User: The target is an HTH arsR-type domain-containing protein, possibly just one domain of it.

Target sequence: MRAVQAAKIFAAMASEPRLKILAYLSKSTMTAGEIAERFDMAKPSLSKHLSILENAGLISSVKKGKFIHYSIVEEHIVNSLDGYLQEVCPTRKPLREESAAKAKSDVED

Starting minibinder: DEEDEEFRRNLEEAKAFLANIIEILEKIINDEEISDEKLMKLYKEVRKLKEELFAIFKEAKDKEDLEKKLEEKRKDIKKFFRLLLKVIKLLN

A model of the two together, with the target as the first chain:
Amino acid sequence: MRAVQAAKIFAAMASEPRLKILAYLSKSTMTAGEIAERFDMAKPSLSKHLSILENAGLISSVKKGKFIHYSIVEEHIVNSLDGYLQEVCPTRKPLREESAAKAKSDVED
Amino acid sequence: DEEDEEFRRNLEEAKAFLANIIEILEKIINDEEISDEKLMKLYKEVRKLKEELFAIFKEAKDKEDLEKKLEEKRKDIKKFFRLLLKVIKLLN
């Protein structure tokens, strides 16, 4: 599960235009129009990149009036990549997963 | 077995990401002729940490040894991702 999520994040970040979009969104929340103005990019291409970034959880969107405002999710990027390295190196994963699974089992009983 | 195959896949994906992200950052820096001192300092630290991680990947004898080495570097790995994000923030 986390390996599939991390691969999504890796693919989303390994793109020159998407890294630049993340750079702009790290400075402020923006609409697609505002981003398009900075990149001189056709809106269909920008929409595809924003969809890829949002599907990976690297950005989020909120509708404010007529417009959708996009924001970077910085903590998700760092935490997901750190969690992925724990998945690659599972010395600590069984203890966490075991505790969560046990707590869930106890609740269901 | 399946856990060893999943481990190898995850490791190869991590290695590919580290190589790819560094190549993309270098391309942007070179293409846009970026010379900002703060960005270049952070980028150098990111490259150094990436090289340290690759050395671990190369030196590890098996899955258990790799896990031990990565756990010893956990703080540096967290630092790598935080610095990577800072470099990304300075690209524009």

Advisor: All structures and effects discussed here are computed predictions for the binding interface, not measurements.

User: What does tryptophan in place of the binder's Glu13 do to binding?

Advisor: Predicted binding becomes much weaker. Glu13, on the first helix, only grazes target Ala3, Ala7, Phe10 and Tyr84. With tryptophan no reliable complex emerges, perhaps because its large ring cannot fit there.

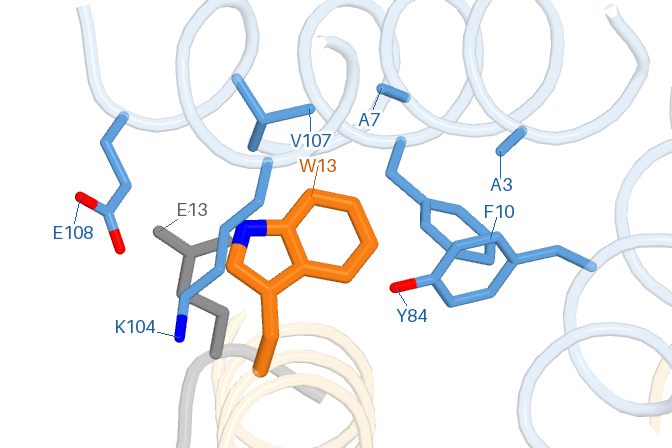
Tryptophan in place of Glu13 near target Ala3, Ala7, Phe10 and Tyr84, with the old side chain gray, the new one orange and target residues blue. Each close-up shows one of several predicted models, with close polar atoms joined by dashes; some don't hold up in repeat predictions, and the text doesn't count them.

User: Which way does affinity shift with aspartate in place of Asn10, lysine in place of Ile88 and arginine in place of Lys89?

Advisor: Sharply downward, as modelled. Asn10 has a backbone hydrogen bond with target Tyr84, Ile88 rests on target Leu19 and Ala23, and Lys89 forms a salt bridge with target Glu74. The variant has no dependable pose. Putting a charge against nonpolar Leu19 may be costly, but no substitution is tested separately.

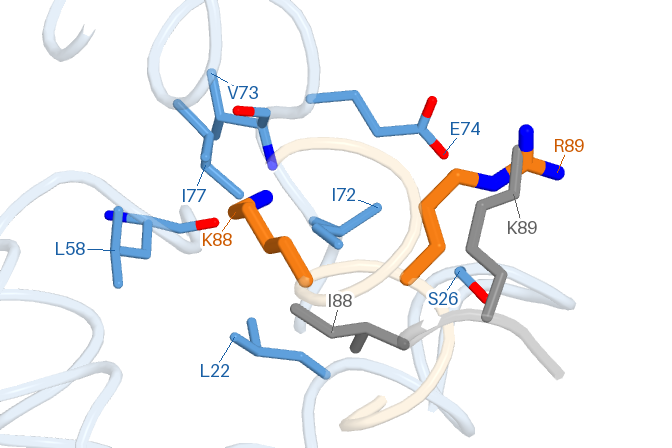
Lysine in place of Ile88 and arginine in place of Lys89, overlaid on the parent's pose near target Leu22, Ser26 and Glu74.

User: Does valine in place of Ile28 improve affinity?

Advisor: No, predicted affinity drops. Ile28, late in the first helix, lies against target Glu16 and Lys20. Valine is one carbon shorter and may cover their hydrocarbon stems less well, though its placement is uncertain.

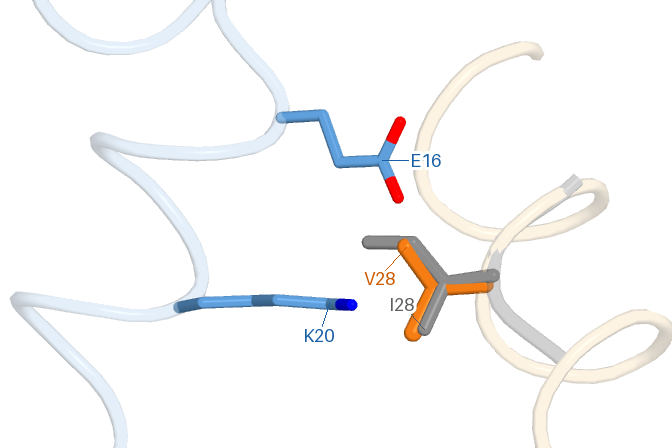
Valine in place of Ile28 beside target Glu16 and Lys20.

User: Claim: methionine in place of Ile21, lysine in place of Glu32 and phenylalanine in place of Leu70 make a better binder. Agree?

Advisor: Disagree; it is predicted to bind worse, with no clear pose. Ile21 touches target Met13 and Leu19, and Leu70 touches target Cys89. Glu32 pairs with target Lys20 while sitting near target Glu16, so lysine could trade one repulsion for another. Any of the three might be responsible.

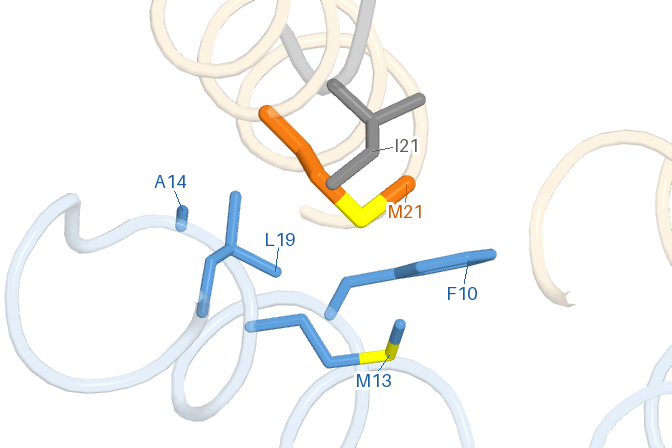
Methionine in place of Ile21 near target Phe10, Met13, Ala14 and Leu19.

User: Would a variant with leucine in place of Ile21, lysine in place of Ile28 and tyrosine in place of Glu67 outcompete the parent sequence?

Advisor: No, it is expected to lose badly. The isoleucines supply nonpolar packing along the first helix, while Glu67, on the third, meets target Cys89 and Pro90. The variant cannot be placed reliably, and its substitutions cannot be disentangled.

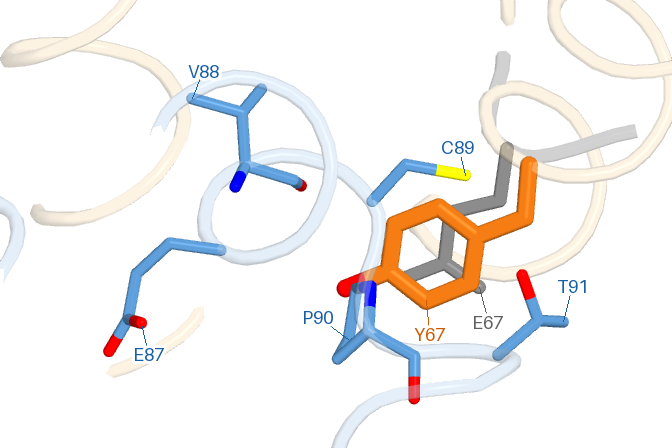
Tyrosine in place of Glu67, overlaid on the parent's pose near target Val88, Cys89 and Pro90.

User: What follows from histidine in place of both Phe7 and Arg74, with isoleucine in place of Leu85?

Advisor: Predicted binding is essentially unchanged. His7 keeps the contact with target Val88. His74 touches target Gln86, giving up both a salt bridge with target Asp82 and an unfavorable approach to target Arg96. Ile85 retains target Glu74 and adds target Ile77. Gains and losses may cancel, and the parent sequence stays.

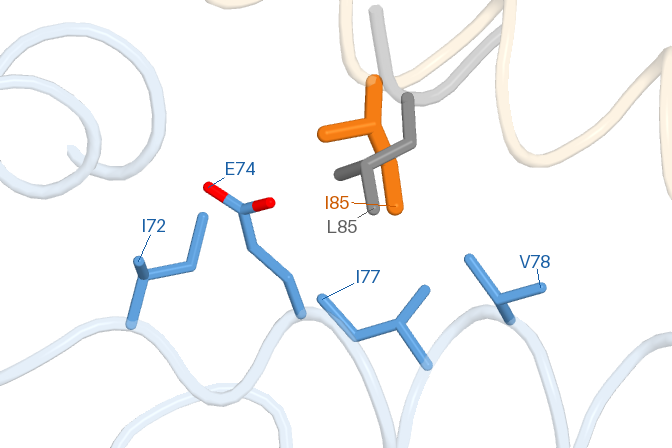
Isoleucine in place of Leu85 near target Glu74 and Ile77.

User: Predict how phenylalanine in place of Leu91 shifts affinity.

Advisor: Downward; affinity likely drops. Leu91, at the end of the third helix, just brushes target Leu19 and Ala23. The rigid ring might crowd that spot, but the modelled complex is too uncertain to tell.

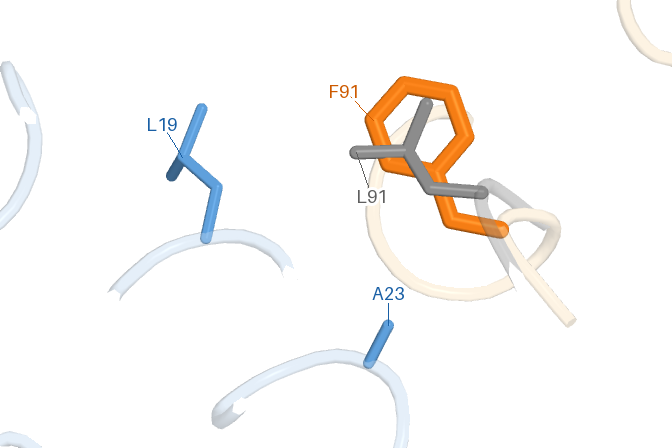
Phenylalanine in place of Leu91 near target Leu19 and Ala23.

User: Is affinity improved by proline in place of Glu32, arginine in place of Lys68 and methionine in place of Leu85?

Advisor: No, computed affinity falls steeply, and no trustworthy pose remains. Proline cannot keep Glu32's salt bridge with target Lys20 and may distort the helix end. Leu85 normally rests on target Glu74, while Lys68 has no lasting contact. Their separate effects are unknown.

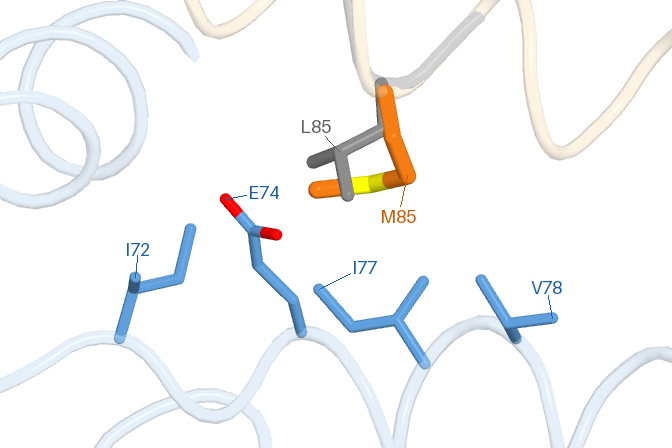
Methionine in place of Leu85 near target Ile72, Glu74, Ile77 and Val78.

User: Claim: lysine in place of Glu67 gives a better binder. Agree?

Advisor: Agree, it is predicted to bind better. Glutamate touches target Cys89 and Pro90, whereas lysine touches only Cys89, so the contacts do not explain the gain. A positive charge might ease longer-range repulsion from acidic target residues. Lys67 joins the parent sequence.

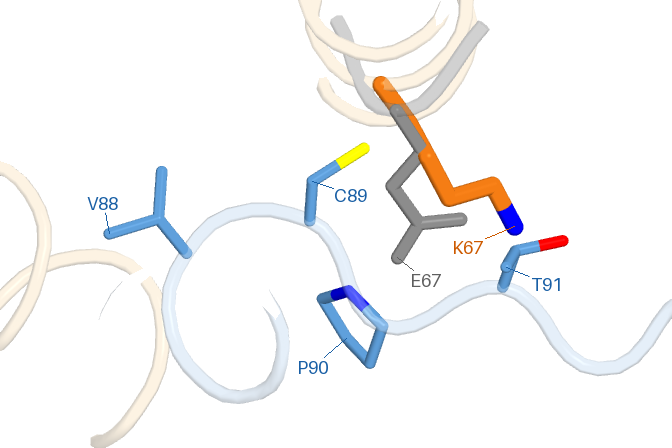
Lysine in place of Glu67 near target Cys89 and Pro90.

User: Would lysine in place of Glu71 outcompete this parent sequence?

Advisor: Plausibly not; the predictions are evenly matched. This third-helix position goes from skimming target Cys89 and Thr91 to skimming target Gln86. The pose shifts, moving binder Ile21 from target Leu19 toward Met13 and Ala14, without net benefit. Glu71 stays.

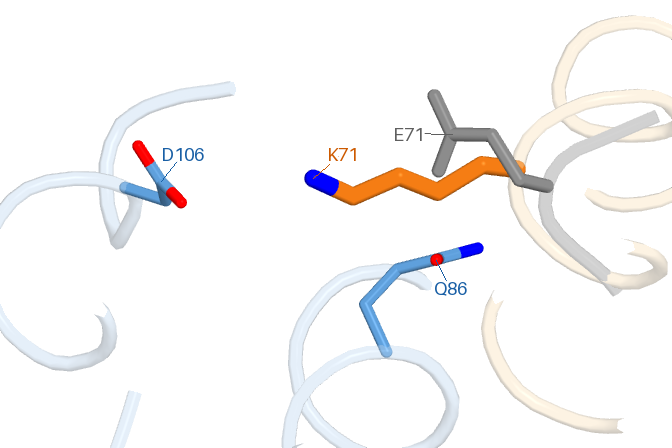
Lysine in place of Glu71 near target Gln86 and Asp106, with the old binder overlaid on the new pose.

User: What consequence does asparagine in place of Asp31 have?

Advisor: Essentially none for predicted binding. Asp31 sits near the similarly charged target Glu16, and neutral asparagine makes no persistent contact. That repulsion may be minor, or its relief offset by packing lost at target Leu19 and Leu22. Asp31 stays.

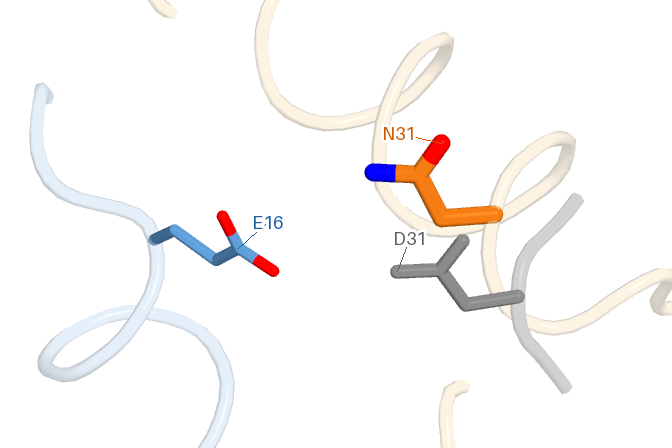
Asparagine in place of Asp31 near target Glu16.

User: Which way does aspartate in place of Phe7 move affinity?

Advisor: Neither way; affinity is likely unchanged. The ring's contact with target Val88 gives way to glancing ones with target Glu87 and Pro90, and packing elsewhere rearranges. Together with the histidine variant, this suggests that the phenyl ring is dispensable, though the parent sequence keeps it.

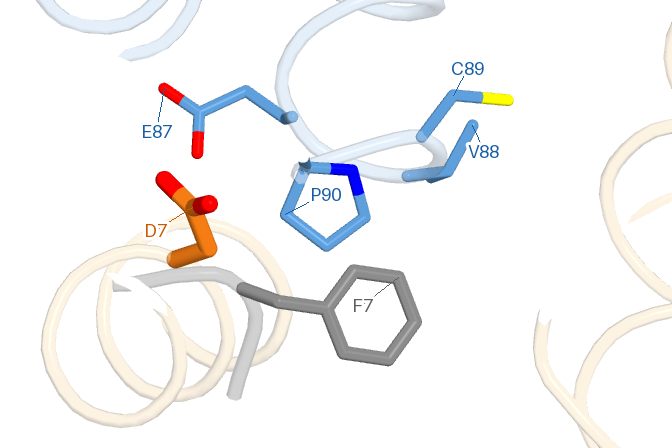
Aspartate in place of Phe7 near target Glu87, Val88 and Pro90.

User: Does valine in place of Ile88 improve affinity?

Advisor: No, modelled affinity holds steady. Valine loses target Leu19 but keeps Leu22 and Ala23, while binder Leu84 picks up target Met13. A smaller nonpolar side chain apparently suffices here. Ile88 stays.

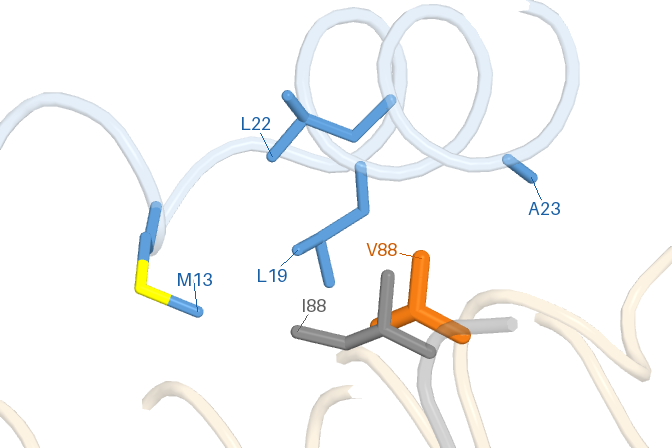
Valine in place of Ile88 near target Met13, Leu19, Leu22 and Ala23.

User: Claim: tryptophan in place of Ile24 binds better. Agree?

Advisor: Disagree; it is predicted to bind far worse. Ile24 nestles against target Ala14, Ser15, Glu16 and Leu19, where a short loop enters a helix. Tryptophan yields no credible pose, probably because this site is too snug for it.

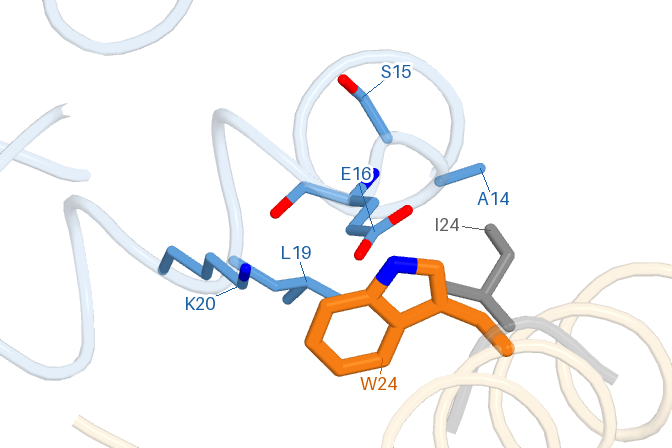
Tryptophan in place of Ile24 near target Ala14, Ser15, Glu16 and Leu19.

User: Would glutamate in place of Phe17 outcompete the parent sequence?

Advisor: Yes, by a wide predicted margin. Phe17 lies on target Phe10 and Met13; glutamate lies on Phe10 and Ala11. The pose shifts, and binder Ala14, Leu18 and Ile21 all gain contact with target Phe10, although binder Ile21 leaves target Leu19. Glutamate forms no salt bridge, so the benefit may come from removing a bulky ring and letting its neighbors close in. Glu17 is carried forward.

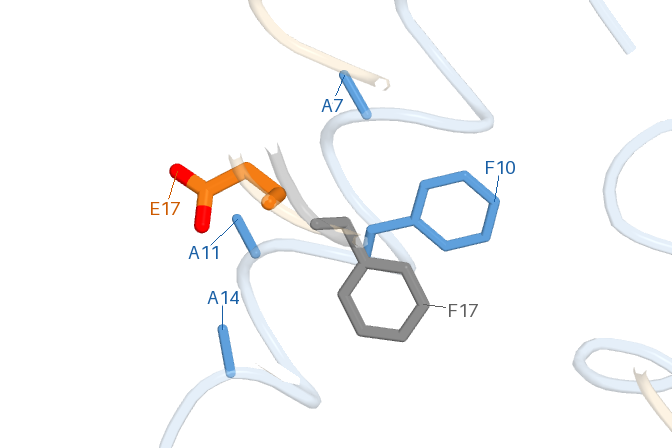
Glutamate in place of Phe17 near target Ala7, Phe10, Ala11 and Ala14, with the old binder overlaid on the new pose.

User: What does alanine in place of Asn10 do to binding?

Advisor: Predicted binding weakens. In the current pose Asn10 rests on target Val4, whereas alanine touches target Ala3 instead. A lone methyl group may cover the start of this target helix less well. Asn10 stays.

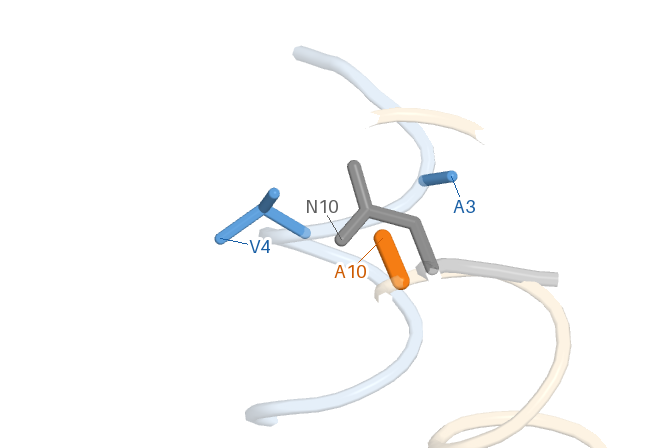
Alanine in place of Asn10 near target Ala3 and Val4.

User: Predict the shift with valine in place of Ile21, glutamate in place of Lys63 and phenylalanine in place of Leu66.

Advisor: Upward; affinity likely rises. Val21 preserves contact with target Phe10, Met13 and Ala14. Lys63 has no stable partner, but Glu63 forms a salt bridge with target Arg2 and touches target Tyr84. Phe66 meets that tyrosine as leucine does, now with an aromatic ring. Charge pairing and ring packing could both help, but neither is isolated. All three are kept.

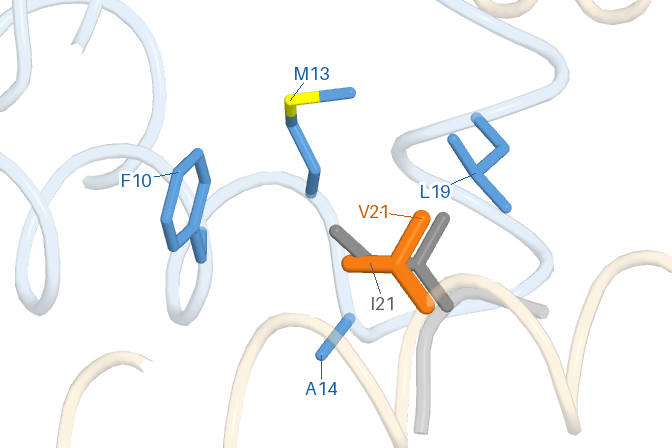
Valine in place of Ile21 near target Phe10, Met13, Ala14 and Leu19.

User: Which design is best overall, and what does this target want?

Advisor: The best carries Glu17, Val21, Glu63, Phe66 and Lys67. It is predicted to bind far better than the starting design, with a confidently modelled interface.

Final sequence: DEEDEEFRRNLEEAKAELANVIEILEKIINDEEISDEKLMKLYKEVRKLKEELFAIFKEAKDEEDFKKKLEEKRKDIKKFFRLLLKVIKLLN

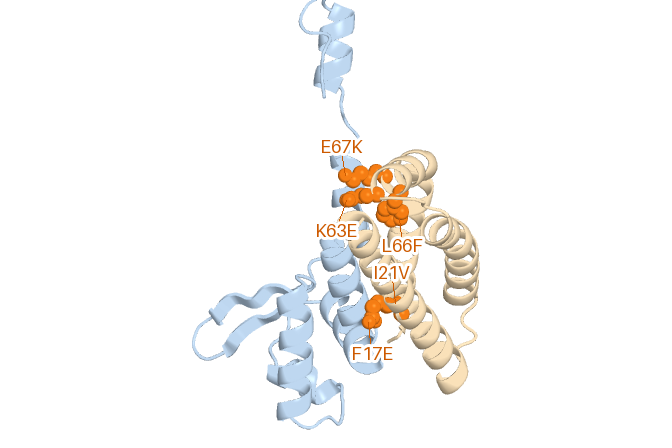
The whole final complex, with the target pale blue, the binder pale orange and side chains that differ from the start as orange spheres.

The predictions favor compact nonpolar side chains along the binder's first helix. Ala14, Leu18 and Val21 gather around target Phe10, helped by glutamate instead of phenylalanine at position 17. Ile24 fits the target's Ala14 to Leu19 stretch, Ile28 covers target Glu16, and position 10 prefers asparagine to alanine.

On the third helix, the favored design sets Phe66, Lys67 and Leu70 against target Tyr84, Phe81 against target Phe10, Val78 and Leu81, and Ile88 against target Leu19 and Ala23. Binder Glu32, Glu63, Lys78 and Lys89 pair with target Lys20, Arg2, Asp82 and Glu74, respectively, though no variant isolates these bridges.

The predictions argue against tryptophan at binder positions 13 and 24, phenylalanine at 91 and valine at 28. Positions 7, 31 and 71 look more forgiving, at least in the earlier poses where they are tested.